Q: The target is a DNA-binding MarR family transcriptional regulator from Pseudonocardiaceae.

Target sequence: MEGTSIVDVFDDLVRVQIVLWEAVDRRVRSDLGLPLGRIEALRATVRVPSCRVQDVATALHVTVGAASKLTDRLVAGGLVVREPHPDDRRSSVLVPTPDGRRTHERGEAVVADELRRHLGGDDVAFLTTGLAGLRARLAPS

Starting nanobody sequence: QLQLVESGGGLVQAGGSMRLSCAASRNIPFYTMGWHRQAPGKQRELVAKIGLESAEYADSVKGRFTISRDNTKNTVYLQMNSLKVEDTAVYYCAATYYRTDETYWGQGTQVTVSS

A model of the two together, with the target as the first chain:
């Protein structure tokens, strides 16, 4: 039995992430009328204290420019407002509105429901253990 | 900068077939690829789109058009069968990065279906 090469494992990881993202994105667009990228940007504003555009970029693994566009759309849609950052006057804090928090909650439920359609309990248990160790080893300093 | 170049358009009689190609300057697995069209005096409309493993079609073209991708050649195809005069339009290739709304467009290729 020729085992899967480590390069093949890396390729599969990339492919699975893309395909799963696309499936969740389709569902989120259908149920909420918003792309998954905006829901994930909104999630970052809820989860990161004093969230800035750079934090959105980090959370989504996109450029600061792409994150800025996503946050502009959240602001235009009334889901987020900008407030001055208390420690860095050159940047803004992204604060969810009440509508933004409700949309985040709905988004979490829809995303979780769609993910359960693709990931069984054994899959989740396996990934939880494996990813926790890997994330710790790869964490930025 | 992602660049998209369409080819394969031209004149065809109703009932005929045509295949459009779109060559991308970068690896396309990270993009949802699509074809849109714009008839004179009308708004640009989605015809078909294809993610890494699935495709979606406008109702007006289901069963007649097939979108496909060859990631090794960074190329997306639109096979158009049973063409109707109503399919006459400029056809644009589009690419959207899978994690964002940002879409890149080609310059378009003319398809003319004569009766």
């Amino acid at each position: 039995m020729e085992g899967t090469s480590i390069v093949d494992v890396f390729d599969d990881l990339v492919r699975v992430q893309i395909v799963l993202w696309e499936a969740v994105d389709r569902r989120v667009r259908s149920d909420l009328g918003l792309p998954l990228g905006r829901i994930e940007a909104l999630r970052a504003t809820v989860r990161v204290p004093s969230c800035r555009v750079q934090d959105v970029a980090t959370a989504l693994h996109v450029t600061v420019g792409a994150a800025s566009k996503l946050t502009d759309r959240l602001v235009a849609g009334g889901l987020v407002v900008r407030e001055p950052h208390p420690d860095d006057r050159r940047s803004s804090v992204l604060v969810p509105t009440p509508d933004g928090r409700r949309t985040h909650e709905r988004g979490e439920a829809v995303v979780a429901d769609e993910l359960r359609r693709h990931l069984g309990g054994d899959d989740v248990a396996f990934l939880t253990t494996g990813l926790a160790g890997l994330r710790a080893r790869l964490a930025p300093s | 900068q992602l660049q998209l170049v369409e080819s394969g358009g031209g004149l065809v009689q109703a009932g005929g077939s045509m295949r459009l190609s779109c060559a991308a300057s970068r690896n396309i697995p990270f993009y949802t690829m699509g074809w849109h069209r714009q008839a004179p005096g009308k708004q640009r409309e989605l015809v078909a789109k294809i993610g890494l493993e699935s495709a979606e079609y406008a109702d007006s073209v289901k069963g007649r058009f097939t979108i496909s991708r060859d990631n090794t050649k960074n190329t997306v195809y639109l096979q158009m069968n049973s063409l109707k005069v109503e399919d006459t339009a400029v056809y644009y290739c589009a690419a959207t990065y899978y994690r964002t709304d940002e879409t890149y467009w080609g310059q378009g290729t003319q398809v003319t279906v004569s009766s």

A: Every structure and effect on binding described here comes from computation, not experiment.

Q: Numbering each chain sequentially, true or false: Glu53→Ile in the binder's CDR2 would boost its affinity.

A: False; predicted affinity goes down. Glu53 forms a salt bridge with target Arg15 and rests against Val19. Isoleucine cannot pair with a charge, which may be why this design has no reliable modelled pose. Glu53 stays.

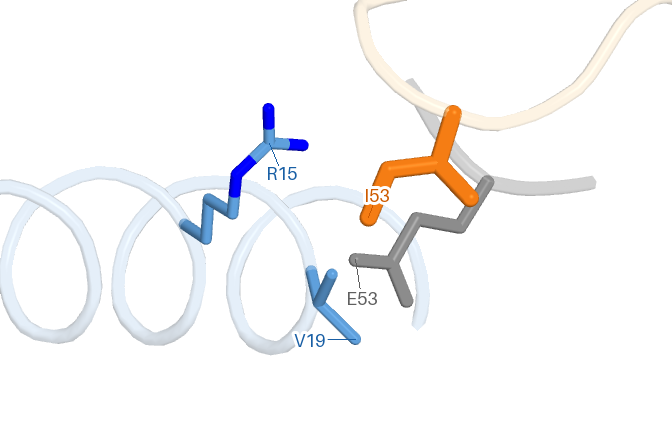
Glu53→Ile near target Arg15 and Val19, with the old side chain gray, the new one orange and target residues blue. In every panel, a dashed line is a polar contact in that particular model; the discussion ignores those that don't recur across predictions.

Q: Rate Phe30→Trp/Arg99→Met, in CDR1 and CDR3, as positive, negative, or null for affinity.

A: Null, the prediction says. Tryptophan touches target Val14 and Ile18 as phenylalanine does. Methionine stays against target Trp21 and trades a hydrogen bond to the Leu60 backbone for nonpolar contact with Val62, possibly an even exchange. Neither mutation is kept.

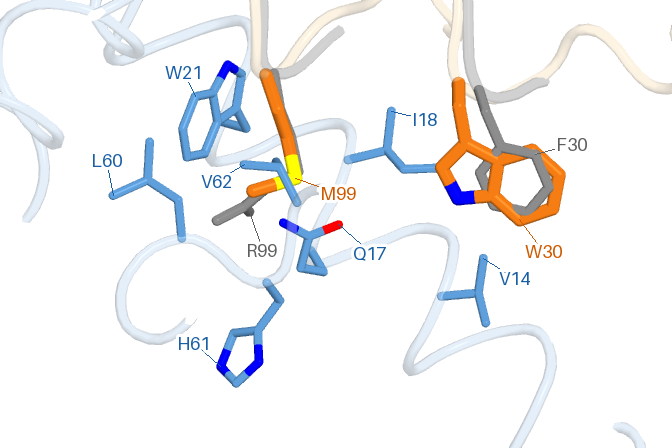
Phe30→Trp/Arg99→Met with target Val14, Ile18, Trp21, Leu60 and Val62.

Q: Would Glu102→Tyr, in CDR3, outcompete the parent sequence for the target?

A: No, it is predicted to lose. Glu102 pairs with target Lys69, and with neutral tyrosine no convincing complex emerges. That suggests the salt bridge matters, and the glutamate remains.

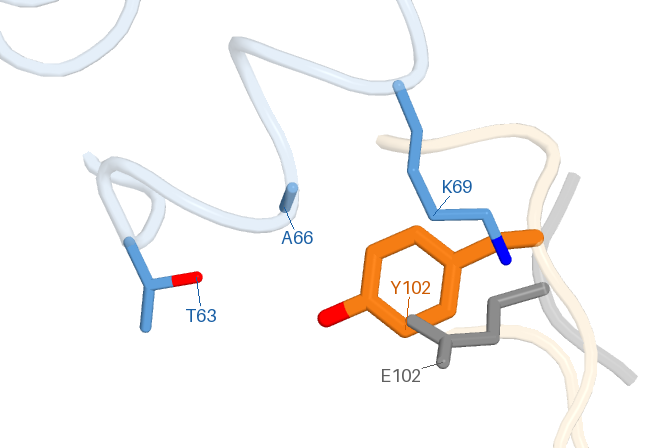
Glu102→Tyr with target Thr63, Ala66 and Lys69.

Q: Which better describes Gly51→Asn/Glu56→Gln, in CDR2: a stronger binder than the parent sequence, or a weaker one?

A: Neither; predicted binding is equivalent. Asn51 hydrogen-bonds to target Glu22, which glycine only grazes, while Gln56 gives up a faint contact with target Arg26. Binder Leu52 loses its Val19 contact and backbone bond to Glu22, and binder Ser54 its bond to Arg26, perhaps cancelling the gain. The parent sequence stands.

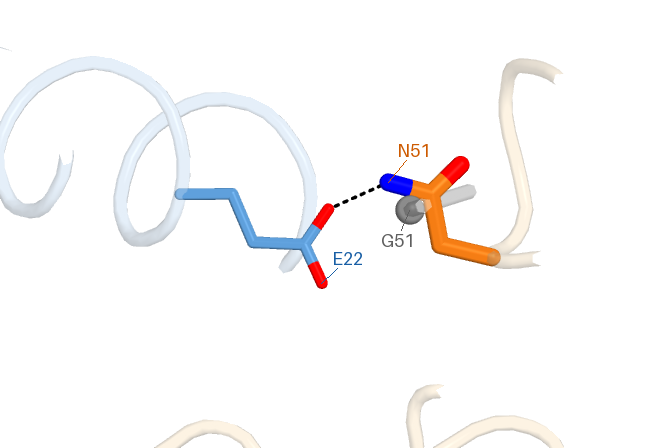
Gly51→Asn beside target Glu22.

Q: Hypothetically, would Leu52→Tyr/Arg99→Tyr make binding worse or better?

A: Neither, as modelled, so both are set aside. Tyr52 retains leucine's contacts with target Arg15, Ile18 and Glu22, but not Val19. Tyr99 stays on target Trp21 and hydrogen-bonds to Gln17 instead of Leu60. Nearby, binder Tyr98 shifts from target Gln17 to Glu22, binder Thr100 reaches Val62, and binder Asp101 loses its salt bridge to target Arg38.

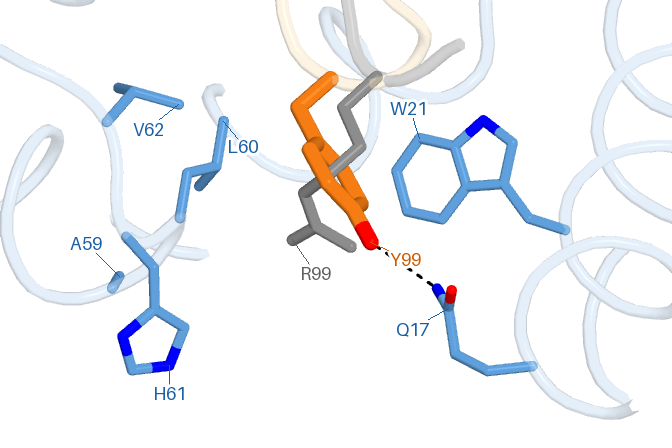
Arg99→Tyr with target Gln17, Trp21, Leu60 and Val62.

Q: True or false: Ser54→Arg, in CDR2, would boost affinity.

A: True, computed affinity goes up, and Arg54 joins the parent sequence. Serine hydrogen-bonds to target Arg26, whereas arginine lies against it, bringing two positive charges close. Arginines can stack their flat ends despite repulsion, but the contacts do not clearly explain the gain.

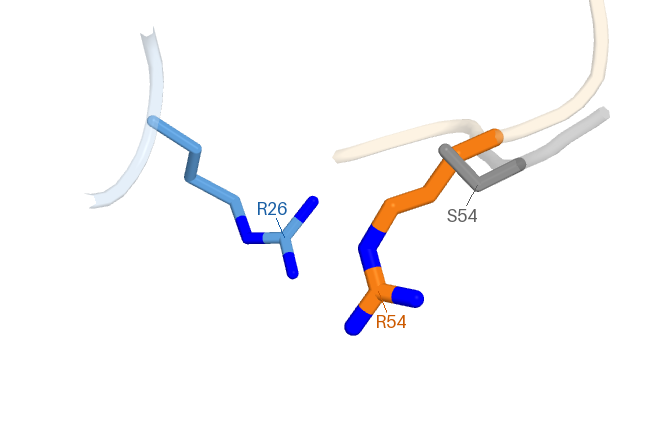
Ser54→Arg beside target Arg26.

Q: Is Leu52→Pro/Thr100→Trp positive, negative, or null for affinity?

A: Strongly negative in the prediction, with no dependable pose. Leu52 lies against target Arg15, Ile18 and Val19 and bonds through its backbone to Glu22, while Thr100 touches target Leu70. Proline may distort that backbone, or tryptophan may be too bulky. Both are dropped.

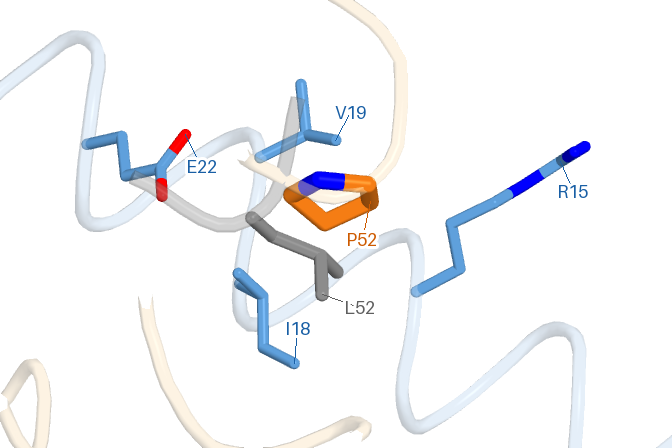
Leu52→Pro with target Arg15, Ile18, Val19 and Glu22.

Q: Would Leu52→His/Asp101→Gln outcompete the parent sequence?

A: No, it is expected to lose by a wide margin and is discarded. The binder cannot be placed reliably. Histidine makes leucine's nonpolar contact more polar, and glutamine removes the charge that Asp101, beside target Pro35, offers to Arg38. Either could contribute.

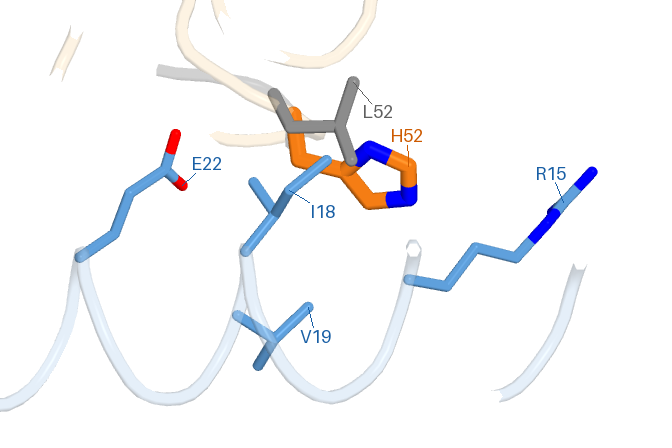
Leu52→His with target Arg15, Ile18, Val19 and Glu22.

Q: Is Leu52→Phe/Asp101→Ile a stronger binder than the parent sequence, or a weaker one?

A: A weaker one by prediction, again without a trustworthy pose, so it is not kept. Phenylalanine preserves the hydrophobic character at 52, which casts suspicion on removing the acid that pairs with target Arg38, though the mutations are not separated.

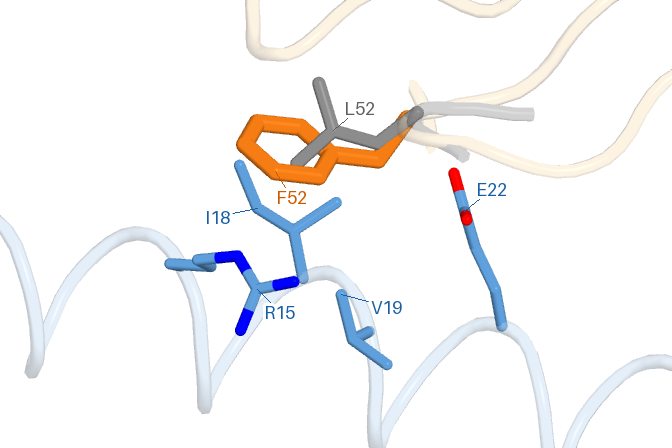
Leu52→Phe with target Arg15, Ile18, Val19 and Glu22.

Q: Would Phe30→Trp alone make binding worse or better?

A: Neither, in the model, so Phe30 stays. The larger ring keeps target Ile18 but leaves Val14. Binder Tyr98 also loses Ile18, and binder Asp101 its bridge to Arg38, so that particular bridge appears dispensable.

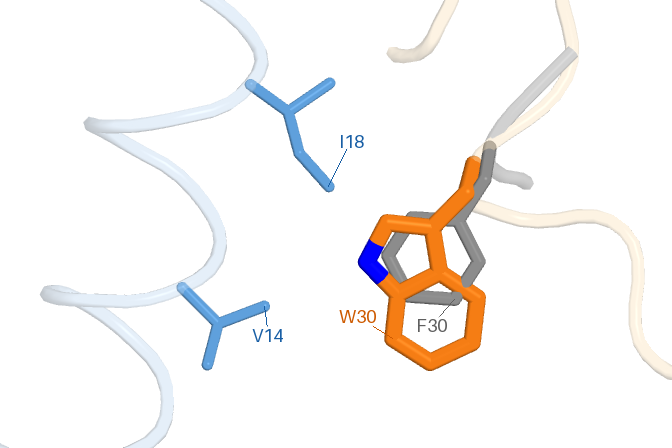
Phe30→Trp with target Val14 and Ile18.

Q: True or false: Leu52→His/Thr100→Met would boost affinity.

A: False; modelled affinity falls, and neither is retained. His52 keeps target Ile18, Val19 and Glu22 but loses Arg15, while Met100 touches target Ala66 instead of Leu70. Binder Tyr98 loses its backbone bond to Trp21. Binder Arg99 gains a salt bridge to target Glu40 and contact with Leu60, apparently too little to compensate.

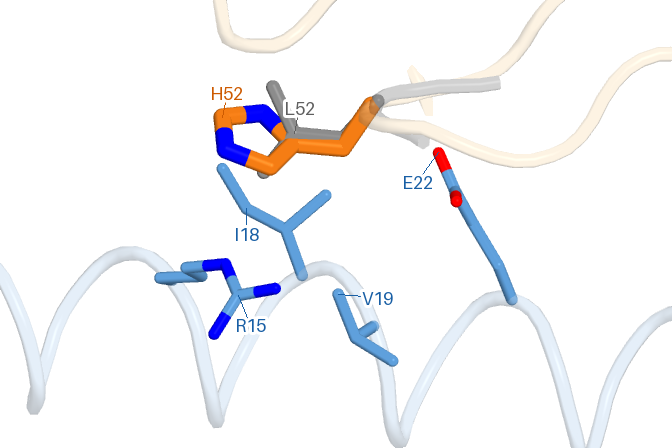
Leu52→His beside target Arg15, Ile18, Val19 and Glu22.

Q: Rate Glu53→Met/Thr100→Ile as positive, negative, or null.

A: Negative, with a large predicted drop and no credible pose. As with isoleucine at 53, methionine cannot form the salt bridge to target Arg15. Ile100 also removes a hydroxyl near target Leu70, and its share of the effect is unknown. The parent sequence is unchanged.

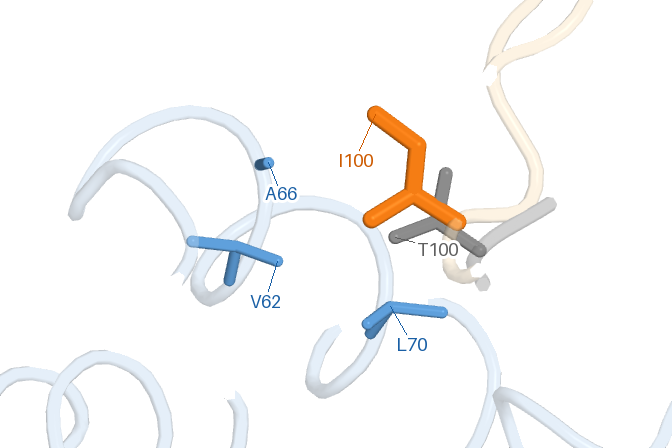
Thr100→Ile with target Val62, Ala66 and Leu70.

Q: Would Tyr98→His/Arg99→Ile outcompete the parent sequence?

A: Yes, it is predicted to, and both CDR3 mutations carry forward. His98 stays against target Trp21, giving up tyrosine's backbone bond there and its contacts with Gln17 and Ile18, but touches and hydrogen-bonds to Glu22. Ile99 replaces arginine's bond to the target's Leu60 backbone with a fit among Trp21, Leu60 and Val62. A branched hydrocarbon plausibly suits that nonpolar patch, though neither mutation earns sole credit. The gain comes despite binder Asp101 losing its Arg38 bridge.

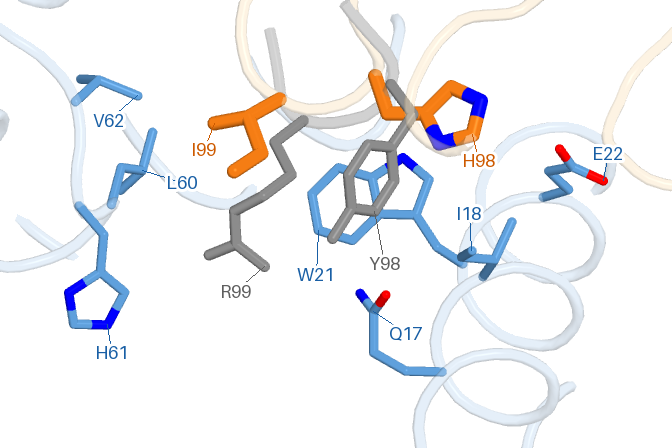
Tyr98→His/Arg99→Ile with target Gln17, Ile18, Trp21, Glu22, Leu60 and Val62.

Q: Does Glu53→Trp/Arg54→Leu give a stronger binder or a weaker one?

A: A far weaker one, as computed, and it is dropped. No reliable complex emerges. The design removes both the acid facing target Arg15 and the arginine against target Arg26, and the result agrees with the earlier replacements of Glu53.

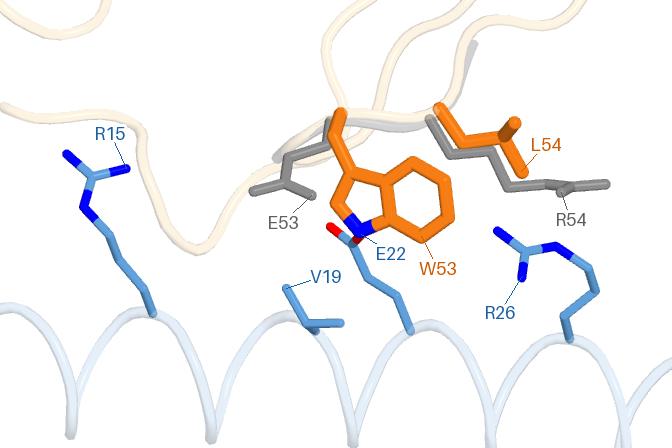
Glu53→Trp/Arg54→Leu with target Arg15, Val19, Glu22 and Arg26.

Q: Hypothetically, would Gly51→Asn/His98→Arg make binding worse or better?

A: Much worse, by prediction, so neither is kept. Asn51 adds a hydrogen bond to target Glu22, and Arg98 turns histidine's bond to it into a salt bridge while reaching Ile18. Binder Glu102 also settles against Lys69, but binder Leu52 loses its backbone bond to Glu22. The earlier Asn51 design loses that bond without a net cost, so the contacts do not explain this drop; crowding around Glu22 is one possibility.

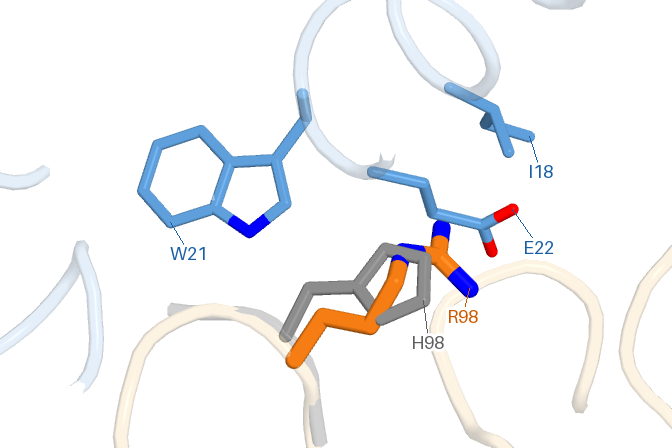
His98→Arg with target Ile18, Trp21 and Glu22.

Q: True or false: Phe30→Asn/Leu52→Tyr would boost affinity.

A: True, predicted affinity rises, and both enter the parent sequence. Asn30 only brushes target Gln17 and Ile18, where phenylalanine rests on Ile18. Tyr52 keeps target Arg15, Ile18 and the backbone bond to Glu22, and adds Val19, which leucine no longer reaches in this background. Fuller coverage of that helix may help, but Tyr52 brings no gain when paired with Tyr99, so context or Asn30 may matter too.

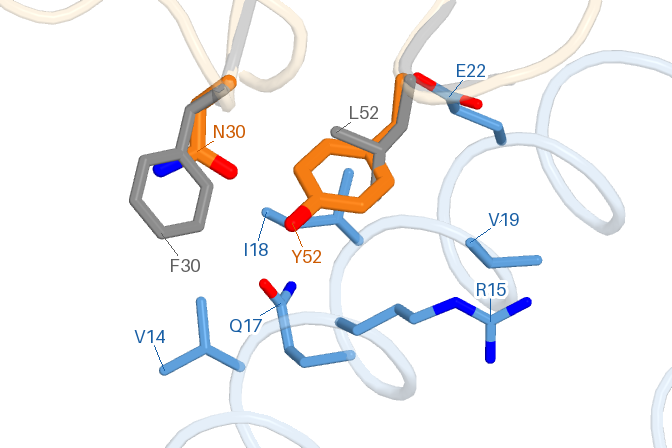
Phe30→Asn/Leu52→Tyr with target Arg15, Gln17, Ile18, Val19 and Glu22.

Q: Rate His98→Val/Ile99→Phe as positive, negative, or null.

A: Negative, the model suggests, so neither carries forward. Both new residues touch target Trp21, and Val98 gains a backbone bond to it. However, valine loses target Glu22, and phenylalanine loses Leu60 and Val62. The narrower footprint probably accounts for the decline.

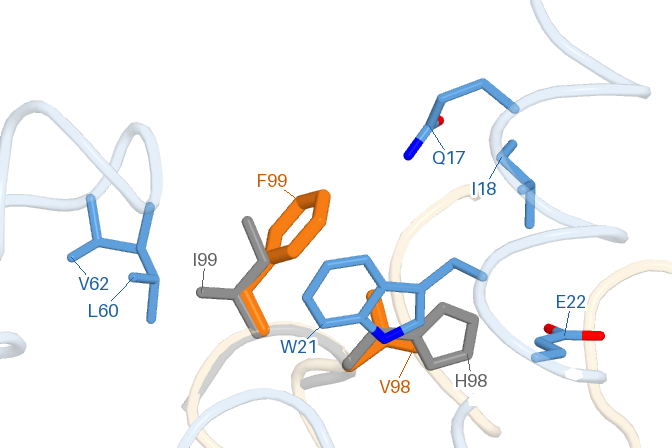
His98→Val/Ile99→Phe with target Trp21, Glu22, Leu60 and Val62.

Q: Would Tyr52→Phe/His98→Phe outcompete the parent sequence?

A: No, it is expected to lose, and the parent sequence stays. Phe52 reproduces tyrosine's contacts. Phe98 lies against target Gln17, Ile18 and Trp21, with a backbone bond to Trp21, but lacks histidine's hydrogen bond to Glu22. That points toward position 98 without isolating it.

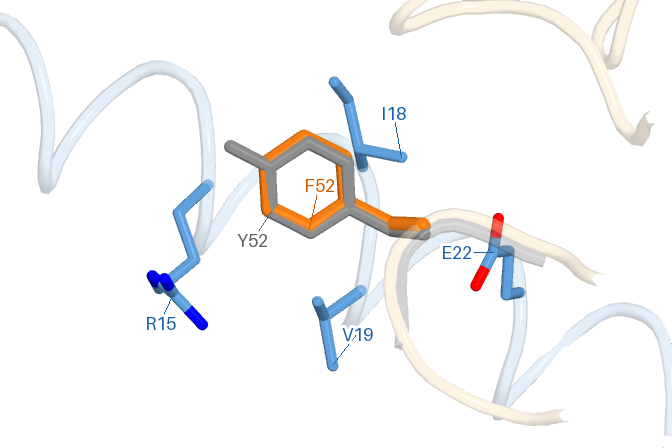
Tyr52→Phe with target Arg15, Ile18, Val19 and Glu22.

Q: Which design is best overall?

A: The one carrying Phe30→Asn/Leu52→Tyr/Ser54→Arg/Tyr98→His/Arg99→Ile. Its predicted binding is far better than the starting nanobody's, with moderate confidence in the interface.

Its sequence: QLQLVESGGGLVQAGGSMRLSCAASRNIPNYTMGWHRQAPGKQRELVAKIGYERAEYADSVKGRFTISRDNTKNTVYLQMNSLKVEDTAVYYCAATYHITDETYWGQGTQVTVSS

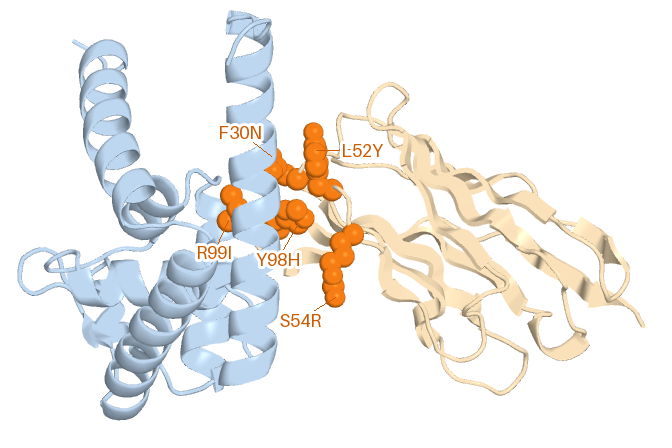
The whole complex, with the target pale blue, the binder pale orange and side chains that differ from the start as orange spheres.

Q: What does this target want from a binder?

A: The predictions favor an interface carried by CDR2 and CDR3, with acids facing the target's basic residues: binder Glu53 at Arg15, Asp101 at Arg29 and Glu102 at Lys69. They favor a large side chain such as tyrosine at 52, covering target Arg15, Ile18 and Val19, and arginine at 54 against target Arg26 despite the like charge. At 98 and 99, the preferred pair is a compact polar ring that bonds to target Glu22 and a branched hydrophobe among Trp21, Leu60 and Val62. Binder position 30 need not be aromatic.

The main thing to avoid is replacing those acids with neutral residues. Proline or histidine at 52, larger residues at 100, and arginine, valine or phenylalanine at 98 also appear only in designs predicted to bind less well, though always alongside another mutation.